Scientist: The target is the globin family profile domain-containing protein from Toxocara canis, possibly one domain of it.
Target sequence: MGCEMSIPEPRHLNRNTVSPMKPSTITVKNISEGVKDVENKLFLNDHQKELIEKHWKQTLMLQKPDIFYRALFDTIASSSKAKEVLGVENFNNEQLAQWPKLKQISGGHCRFFEEIILTHHLANDQVFAASEQLGRIHAAFRKYGVKPHFLDIWRQLFQGYIEMLKFENADEARAHAEAWSILQNLVVSHMNVGYADEAQKLRRCQRGNKII
Starting binder, our first template: MSEEERALVELLEEVQRRYLMKAIGRPALWRRVRRALLERYGDHLAEFLPEDDGPEEAAARMRATVREARRRARR

Predicted complex (target, then binder):
């Protein structure tokens, strides 16, 4: 089902690729603006990094010190599949709130972000590498791990709490929330890469492993 | 070289430097980069970003076009 394994020959690989396919409306001047727009969607710029680091202690940890605990709680509580994966399918919300692993896991989430923000200052390569490693870790503990779908749920719930933060300047609040949205997209995307790579490695080891 | 061709050459060089080289070995980043570039510059970049290619293949196409455009400008 849906196995489109044949790769159509791209029409644009022929010798005519040196010419534009369409009349261009781009100019050297508007290239700078367009490239900046693309970069702002894909990477943290220096201002966004500064906003996240500046507001970590003075805003986020002051107003919502339990944000990682709450986002994880909400993710698990909203998903019967997440409960099943974590072995808590029979927990009601009170039992879940008292579950010691909830604090352990969310504390790990908090330390991960604290390290990339305060120690590494959100350097792009450090964010990518740390997120890929976090993904590999999750694959190695997949009976306790988060599936890609759960990361999307968690990210949306976490972003909701970010958007509730109170700022005196509404423009700064909007910019801070956008910066977090980009950071979370980067983290989740690179976690998924690390997860997939490690899961494939583990499958190869299982096939080559002669456990009788 | 026309303003339009100079703009294309600059776009191709900026895209390679800012995005494609960073996406090597990072399929999730590559998918996001490719999508964002096509959303903003699809009319100009579609021939360089076929769905089945990775960032290395895309960069090679762009370099070839830049090299040929500069050769023609020096004739």
């Amino acid at each position: 089902m849906g196995c489109e394994m044949s790769i159509p020959e791209p029409r644009h690989l022929n010798r005519n690729t040196v010419s534009p396919m369409k009349p261009s409306t781009i100019t050297v001047k508007n290239i700078s603006e367009g490239v900046k727009d693309v970069e702002n969607k894909l990477f943290l710029n220096d201002h966004q990094k500064e906003l996240i680091e500046k507001h970590w202690k003075q805003t986020l940890m002051l107003q919502k010190p339990d944000i990682f605990y709450r986002a994880l709680f909400d993710t698990i509580a909203s998903s019967s599949k997440a409960k099943e994966v974590l072995g808590v399918e029979n927990f009601n919300n009170e039992q879940l709130a008292q579950w010691p692993k909830l604090k352990q896991i969310s504390g790990g989430h908090c330390r991960f972000f604290e390290e990339i923000i305060l120690t590494h200052h959100l350097a792009n390569d450090q964010v990518f590498a740390a997120s890929e490693q976090l993904g590999r870790i999750h694959a190695a503990f997949r009976k306790y791990g988060v599936k890609p779908h759960f990361l999307d749920i968690w990210r949306q719930l976490f972003q909701g709490y970010i958007e509730m933060l109170k700022f005196e300047n509404a423009d700064e609040a909007r910019a801070h929330a956008e910066a977090w949205s980009i950071l979370q997209n980067l983290v989740v995307s690179h976690m998924n890469v690390g997860y997939a790579d490690e899961a494939q490695k583990l499958r190869r080891c299982q096939r080559g492993n002669k456990i009788i | 070289m026309s303003e339009e061709e100079r703009a294309l050459v600059e776009l191709l060089e900026e895209v390679q430097r800012r995005y494609l080289m960073k996406a090597i070995g990072r399929p999730a980043l590559w998918r996001r980069v490719r999508r964002a570039l096509l959303e903003r510059y699809g009319d100009h970049l579609a021939e360089f970003l076929p769905e089945d290619d990775g960032p290395e293949e895309a960069a090679a196409r762009m370099r070839a076009t830049v090299r040929e455009a500069r050769r023609r400008a020096r004739r």
Every structure and every binding verdict here is computed; none has been checked at the bench.

Scientist: Can the H44S variant out-bind the template? H44 is in the binder's helix 3.

Colleague: No, it is predicted to fall short. In the template, H44 lies against S24 and I26 of the target. With S44 the model doesn't settle on a reliable pose, so the new contacts can't be read. My inference is that serine, being much smaller, offers the target less surface than the histidine ring. The template keeps H44.

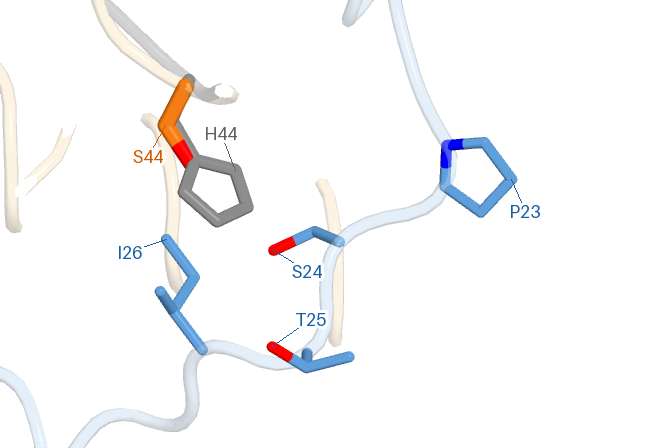
Close-up of H44S, the variant laid onto the earlier design's pose, with the old side chain in gray, the new one in orange and target residues P23, S24, T25 and I26 in blue. Here and below, any dashes link polar atoms that lie close in one sampled model; the discussion ignores those that don't recur across predictions.

Scientist: Next is a pair, Y19L + Y41F, with Y19 in helix 1 and Y41 in helix 2. Could it weaken the interaction with the target?

Colleague: Unlikely; it is predicted to strengthen it. Y19's side chain hydrogen-bonds to the target backbone at V35 and E39 and covers V35, V38, E39, L42 and F43. L19 gives up those bonds but still covers V35, V38 and E39. Y41 bonds to the backbone of I31 and V35 and touches I26 and G34; F41 instead rests on I31, G34 and V35. The pose also shifts, and two binder residues gain salt bridges: K22 with the target's E39, and R40 with its D37. The likely reason is that greasy side chains suit this largely nonpolar patch, but the two mutations came together, so neither can claim the credit. Both go into the template.

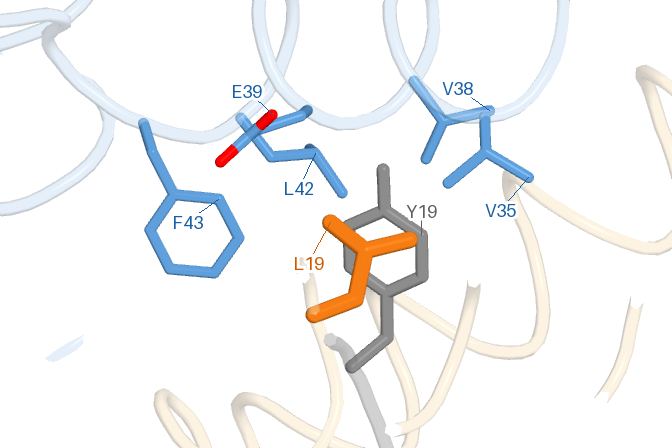
Close-up of Y19L, with target residues V35, V38, E39, L42 and F43.

Scientist: Would you expect L11A + L19M, both in helix 1, to help this binder engage the target?

Colleague: No, the prediction is that it hinders engagement. A11 still meets the target's I31, as L11 does, and M19 still covers V35, V38 and E39. The pose moves: the binder's E10 loses I31, while H44 picks up I26. Alanine's smaller size may leave less surface buried at position 11, but the contacts don't settle it, and the pair can't be separated. The template keeps both leucines.

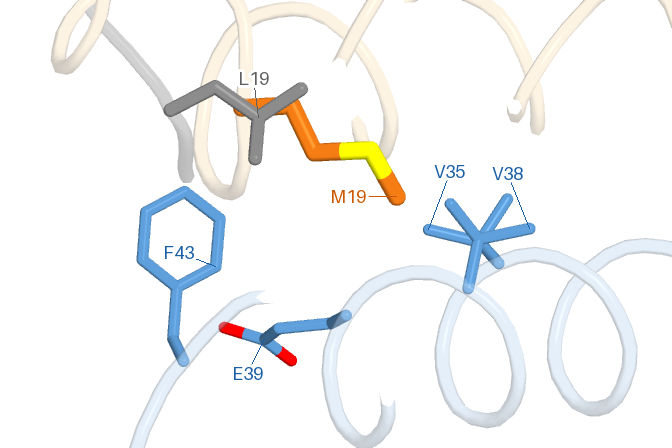
Close-up of L19M, with target residues V35, V38, E39 and F43.

Scientist: How should the L45F variant be ranked against the template in binding the target? L45 is in helix 3.

Colleague: Below it, by prediction. L45 only grazes the target's I26, and F45 has no lasting contact at all. The pose shifts, and the binder's R32 gives up its hydrogen bond to S189 and its place against that residue, moving to L42 instead. E10 also leaves I31. Perhaps the bulkier ring doesn't fit where leucine did. L45 stays in the template.

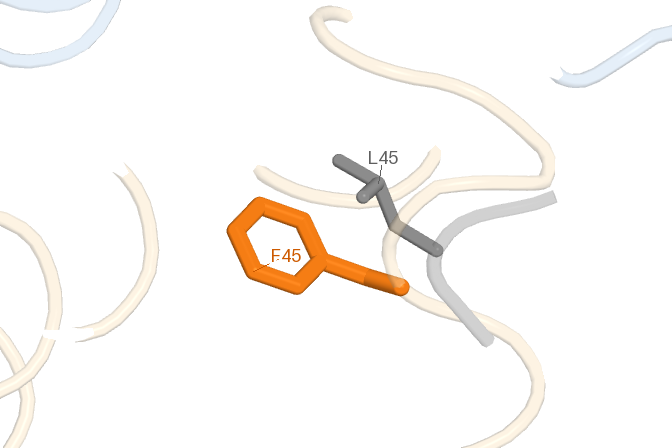
Close-up of L45F, the old binder laid onto the new pose, with no target residue close enough to be drawn.

Scientist: Should L19K + V33L go into the affinity-maturation round? That is position 19 again, plus V33 in helix 2.

Colleague: No; it is predicted to undermine binding. K19 loses all of L19's contacts with V35, V38 and E39, whereas L33 stays against L42 just as V33 does. Nearby, the binder's K22 drops both its salt bridge with E39 and its contact with F43. L20 reaches E39 and R32 reaches L42, apparently without making up the difference. A charged lysine is probably a poor stand-in for leucine beside two valines, though V33L came along too and may share the blame. The template is unchanged.

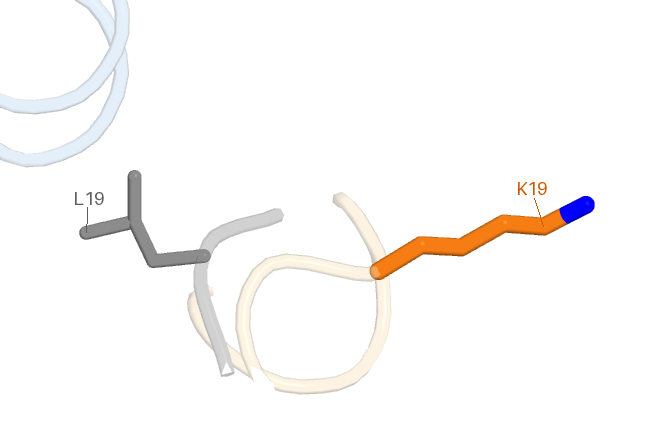
Close-up of L19K, the old binder laid onto the new pose, with no target residue close enough to be drawn.

Scientist: Could R26H cost the binder some of its grip on the target? R26 sits in the loop between helices 1 and 2.

Colleague: No, the grip is predicted to stay about as it was. R26 hydrogen-bonds to the backbone of the target's D125 and lies along F128. H26 keeps F128, adds H190 and hydrogen-bonds to E132 instead. One polar contact replaces another, which may be why little changes. With no predicted gain, R26 stays in the template.

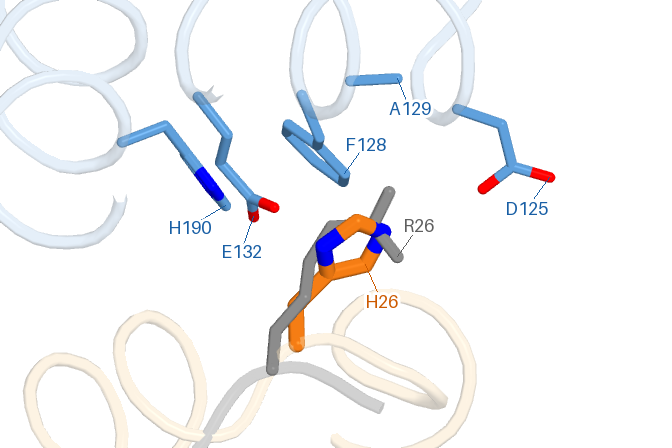
Close-up of R26H, with target residues D125, F128, A129, E132 and H190.

Scientist: Same position, different chemistry: can the R26F variant out-bind the template?

Colleague: Yes, it is predicted to. F26 has no hydrogen bond to the target, but it rests on D125, F128 and E132. A fully nonpolar ring probably suits F128 better than arginine or the more polar histidine. This mutation stands alone, so the predicted gain belongs to it. F26 joins the template.

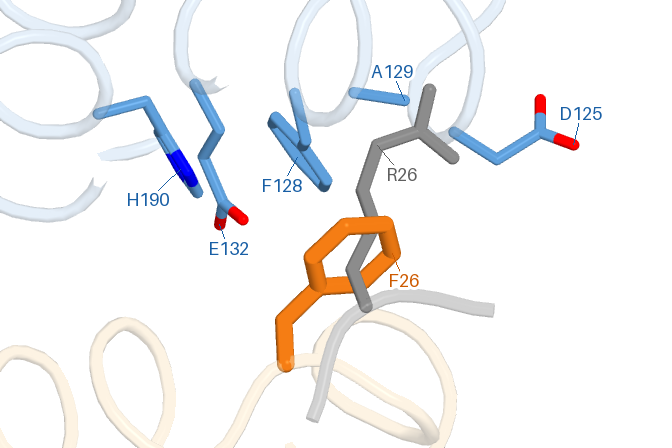
Close-up of R26F, with target residues D125, F128, A129, E132 and H190.

Scientist: Could V15F, in helix 1, weaken the interaction with the target?

Colleague: Yes, the prediction is that it weakens it, and by a wide margin. Both V15 and F15 do no more than brush the target's V35, so the larger side chain wins no real contact. Elsewhere, the binder's A7 loses I26. Phenylalanine's extra bulk may be hard to accommodate here, but the contacts alone don't account for so large a drop. V15 stays.

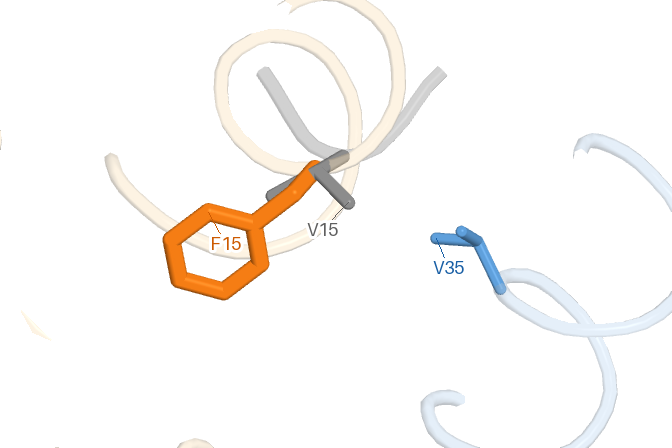
Close-up of V15F, with target residue V35.

Scientist: Would you expect E47M + F48N to help this binder engage the target? Both positions are in helix 3.

Colleague: No, it is predicted to hinder engagement. Neither residue has a lasting contact with the target, before or after. The pose shifts, but nothing in the contacts says why the variant should suffer, or which mutation matters. The template keeps E47 and F48.

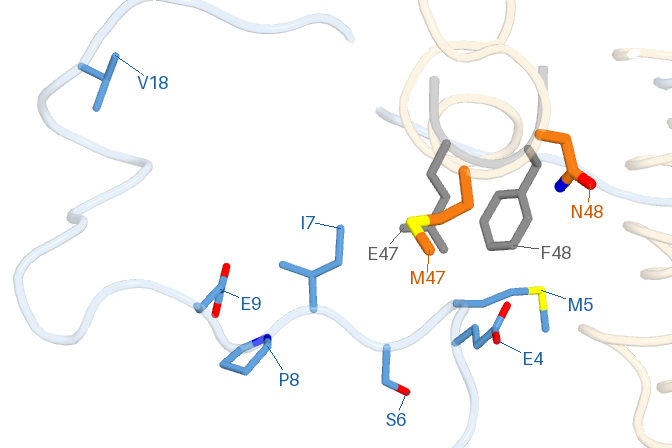
Close-up of E47M + F48N, with target residues E4, M5, S6, I7, P8, E9 and V18.

Scientist: Back to helix 1. How should the L19A variant be ranked against the template in binding the target?

Colleague: Far below it, by prediction. In the current template L19 covers V35, V38, E39 and F43; A19 merely skims F43. The pose shifts, the binder's A7 loses I26, and R40 loses its salt bridge with D37. E14 gains a hydrogen bond to S32, and F26 gains H190, but that isn't enough. Alanine is probably too short to fill leucine's place. Here position 19 changes alone, so the predicted loss traces to it. L19 stays.

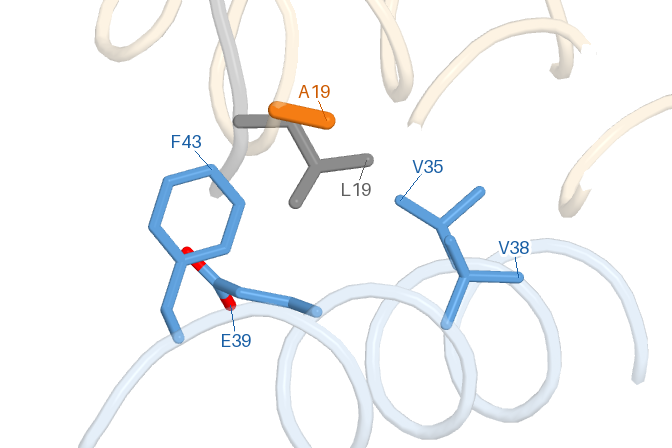
Close-up of L19A, with target residues V35, V38, E39 and F43.

Scientist: Should K22Q go into the affinity-maturation round? K22 is also in helix 1.

Colleague: No; it is predicted to undermine binding. K22 forms a salt bridge with the target's E39 and lies against F43. Q22 keeps F43 and hydrogen-bonds to E39 and N124, so it has more polar partners but no charge. The likely cost is the lost attraction between opposite charges, though the pose shifts as well. K22 stays in the template.

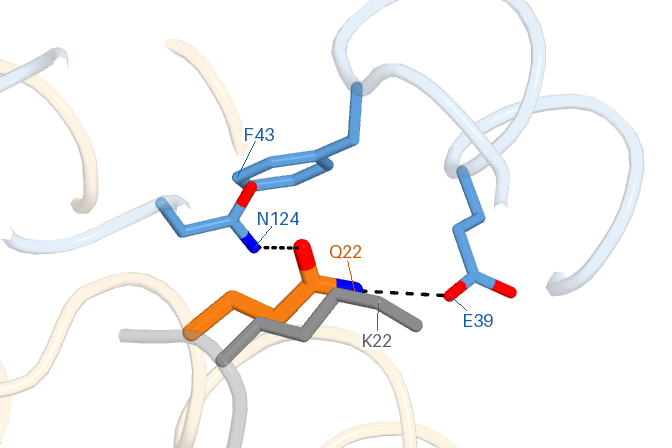
Close-up of K22Q, with target residues E39, F43 and N124.

Scientist: Could E47P cost the binder some of its grip on the target?

Colleague: No, the grip is predicted to tighten. Yet neither E47 nor P47 has a lasting contact with the target, so the contacts don't explain the gain. Proline does restrict the backbone, but whether that matters here is open. P47 is carried forward into the template.

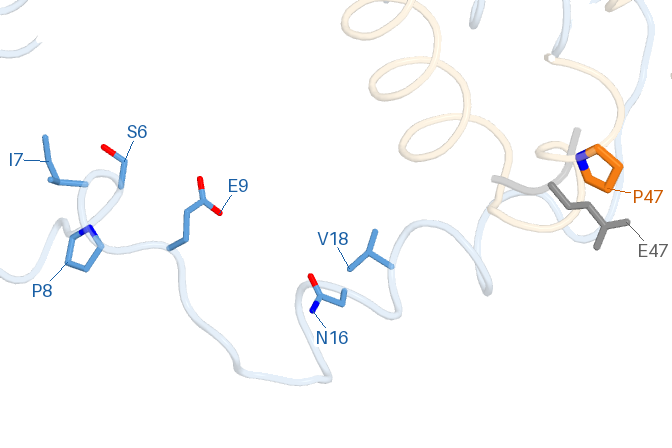
Close-up of E47P, with target residues S6, I7, P8, E9, N16 and V18.

Scientist: Can the F41H variant out-bind the template? That is the helix 2 position changed earlier from tyrosine.

Colleague: No, it is predicted to fall far short. F41 rests on the target's I31, G34 and V35; H41 holds on to G34 alone. Histidine is smaller and more polar, which probably suits I31 and V35 less well, and it gains no hydrogen bond in return. F41 stays.

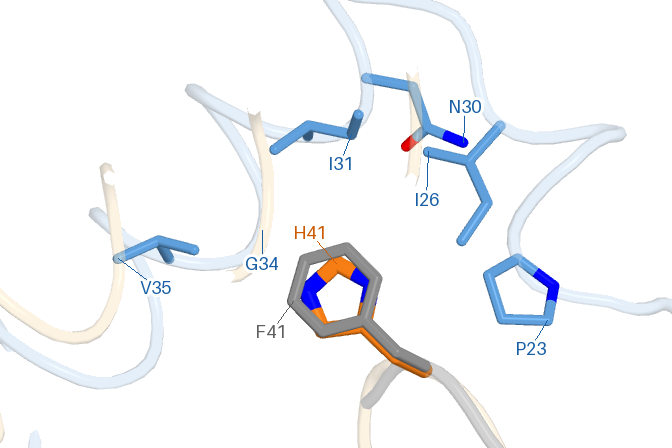
Close-up of F41H, with target residues P23, I26, N30, I31, G34 and V35.

Scientist: Could A28L, near the start of helix 2, weaken the interaction with the target?

Colleague: Yes, it is predicted to weaken it severely. A28 sits against the target's V193, and so does L28, so the contact list looks the same. The plainest guess is that leucine is too big for a spot that alanine fits, but the contacts don't prove it. A28 stays.

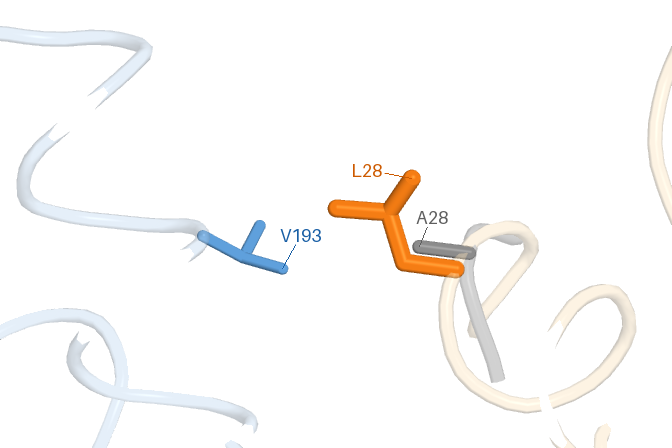
Close-up of A28L, with target residue V193.

Scientist: Would you expect F41Q to help this binder engage the target?

Colleague: No, engagement is predicted to be about the same. Q41 gives up F41's contacts with I31, G34 and V35, but its side chain hydrogen-bonds to the backbone of I31. That bond may compensate for the lost packing, something H41 didn't manage. With no predicted advantage, the template keeps F41.

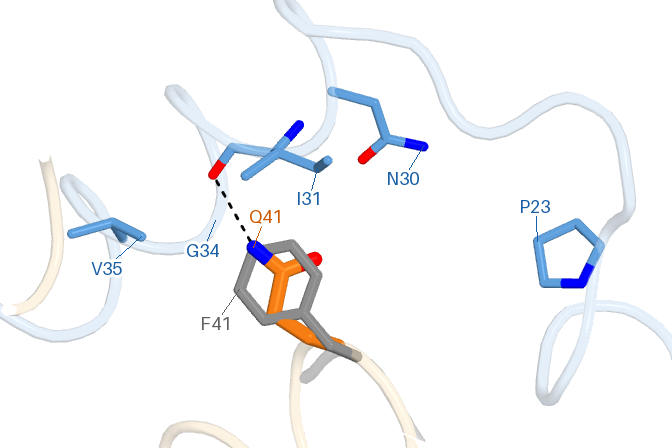
Close-up of F41Q, with target residues P23, N30, I31, G34 and V35.

Scientist: How should the L19N variant be ranked against the template in binding the target?

Colleague: Far below it, by prediction. N19 swaps the contacts with V35, V38, E39 and F43 for one hydrogen bond to E39. The pose shifts, and the binder's K22 loses both its salt bridge with E39 and its hold on F43, while L29 loses H190. L20 gains E39 and F43, and R32 hydrogen-bonds to N185. A polar side chain is probably a poor match for this nonpolar patch. L19 stays.

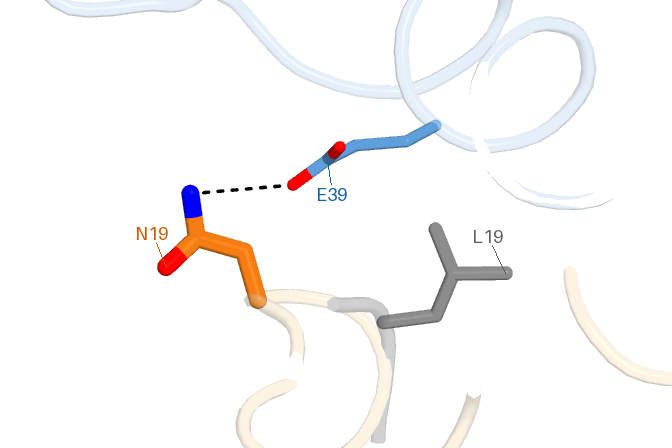
Close-up of L19N, the old binder laid onto the new pose, with target residue E39.

Scientist: Which design does that leave on top?

Colleague: The template carrying Y19L, Y41F, R26F and E47P, predicted to be far better than the starting binder.
Final binder: MSEEERALVELLEEVQRRLLMKAIGFPALWRRVRRALLERFGDHLAPFLPEDDGPEEAAARMRATVREARRRARR

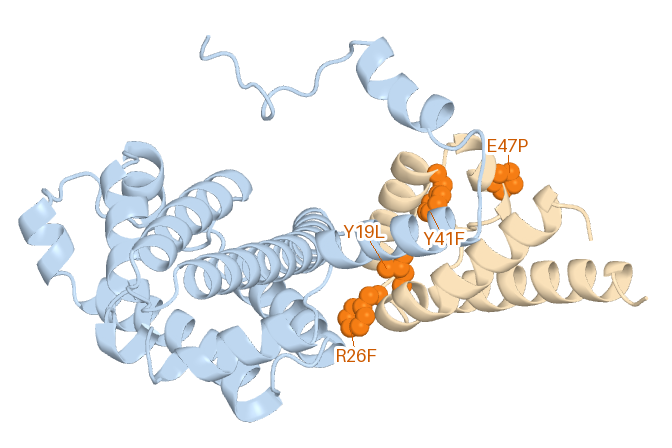
The whole final complex, target in pale blue and binder in pale orange, with the side chains that differ from the start as orange spheres.

Scientist: So what does this target want from a binder?

Colleague: The predictions favor a greasy core with charges around it. Position 19 matters most clearly: leucine covers the target's V35, V38, E39 and F43, and alanine or asparagine alone is predicted to be very costly. Lysine and methionine also fared worse there, but each came with a second mutation. At 26, phenylalanine against F128 is favored over arginine or histidine. At 41, phenylalanine works, glutamine looks equivalent, and histidine should be avoided.

Scientist: And the charges?

Colleague: Keep lysine at 22 to pair with E39; neutral glutamine is predicted to be weaker. In the final model R18 also pairs with E39 and R40 with D37, though neither was varied.

Scientist: What else should be avoided?

Colleague: Extra bulk at 15, 28 and 45, where valine, alanine and leucine are favored over the larger side chains tried. At 44, histidine is favored over serine. Proline at 47 is favored too, but it doesn't touch the target, so treat it as an observation without a contact-based reason.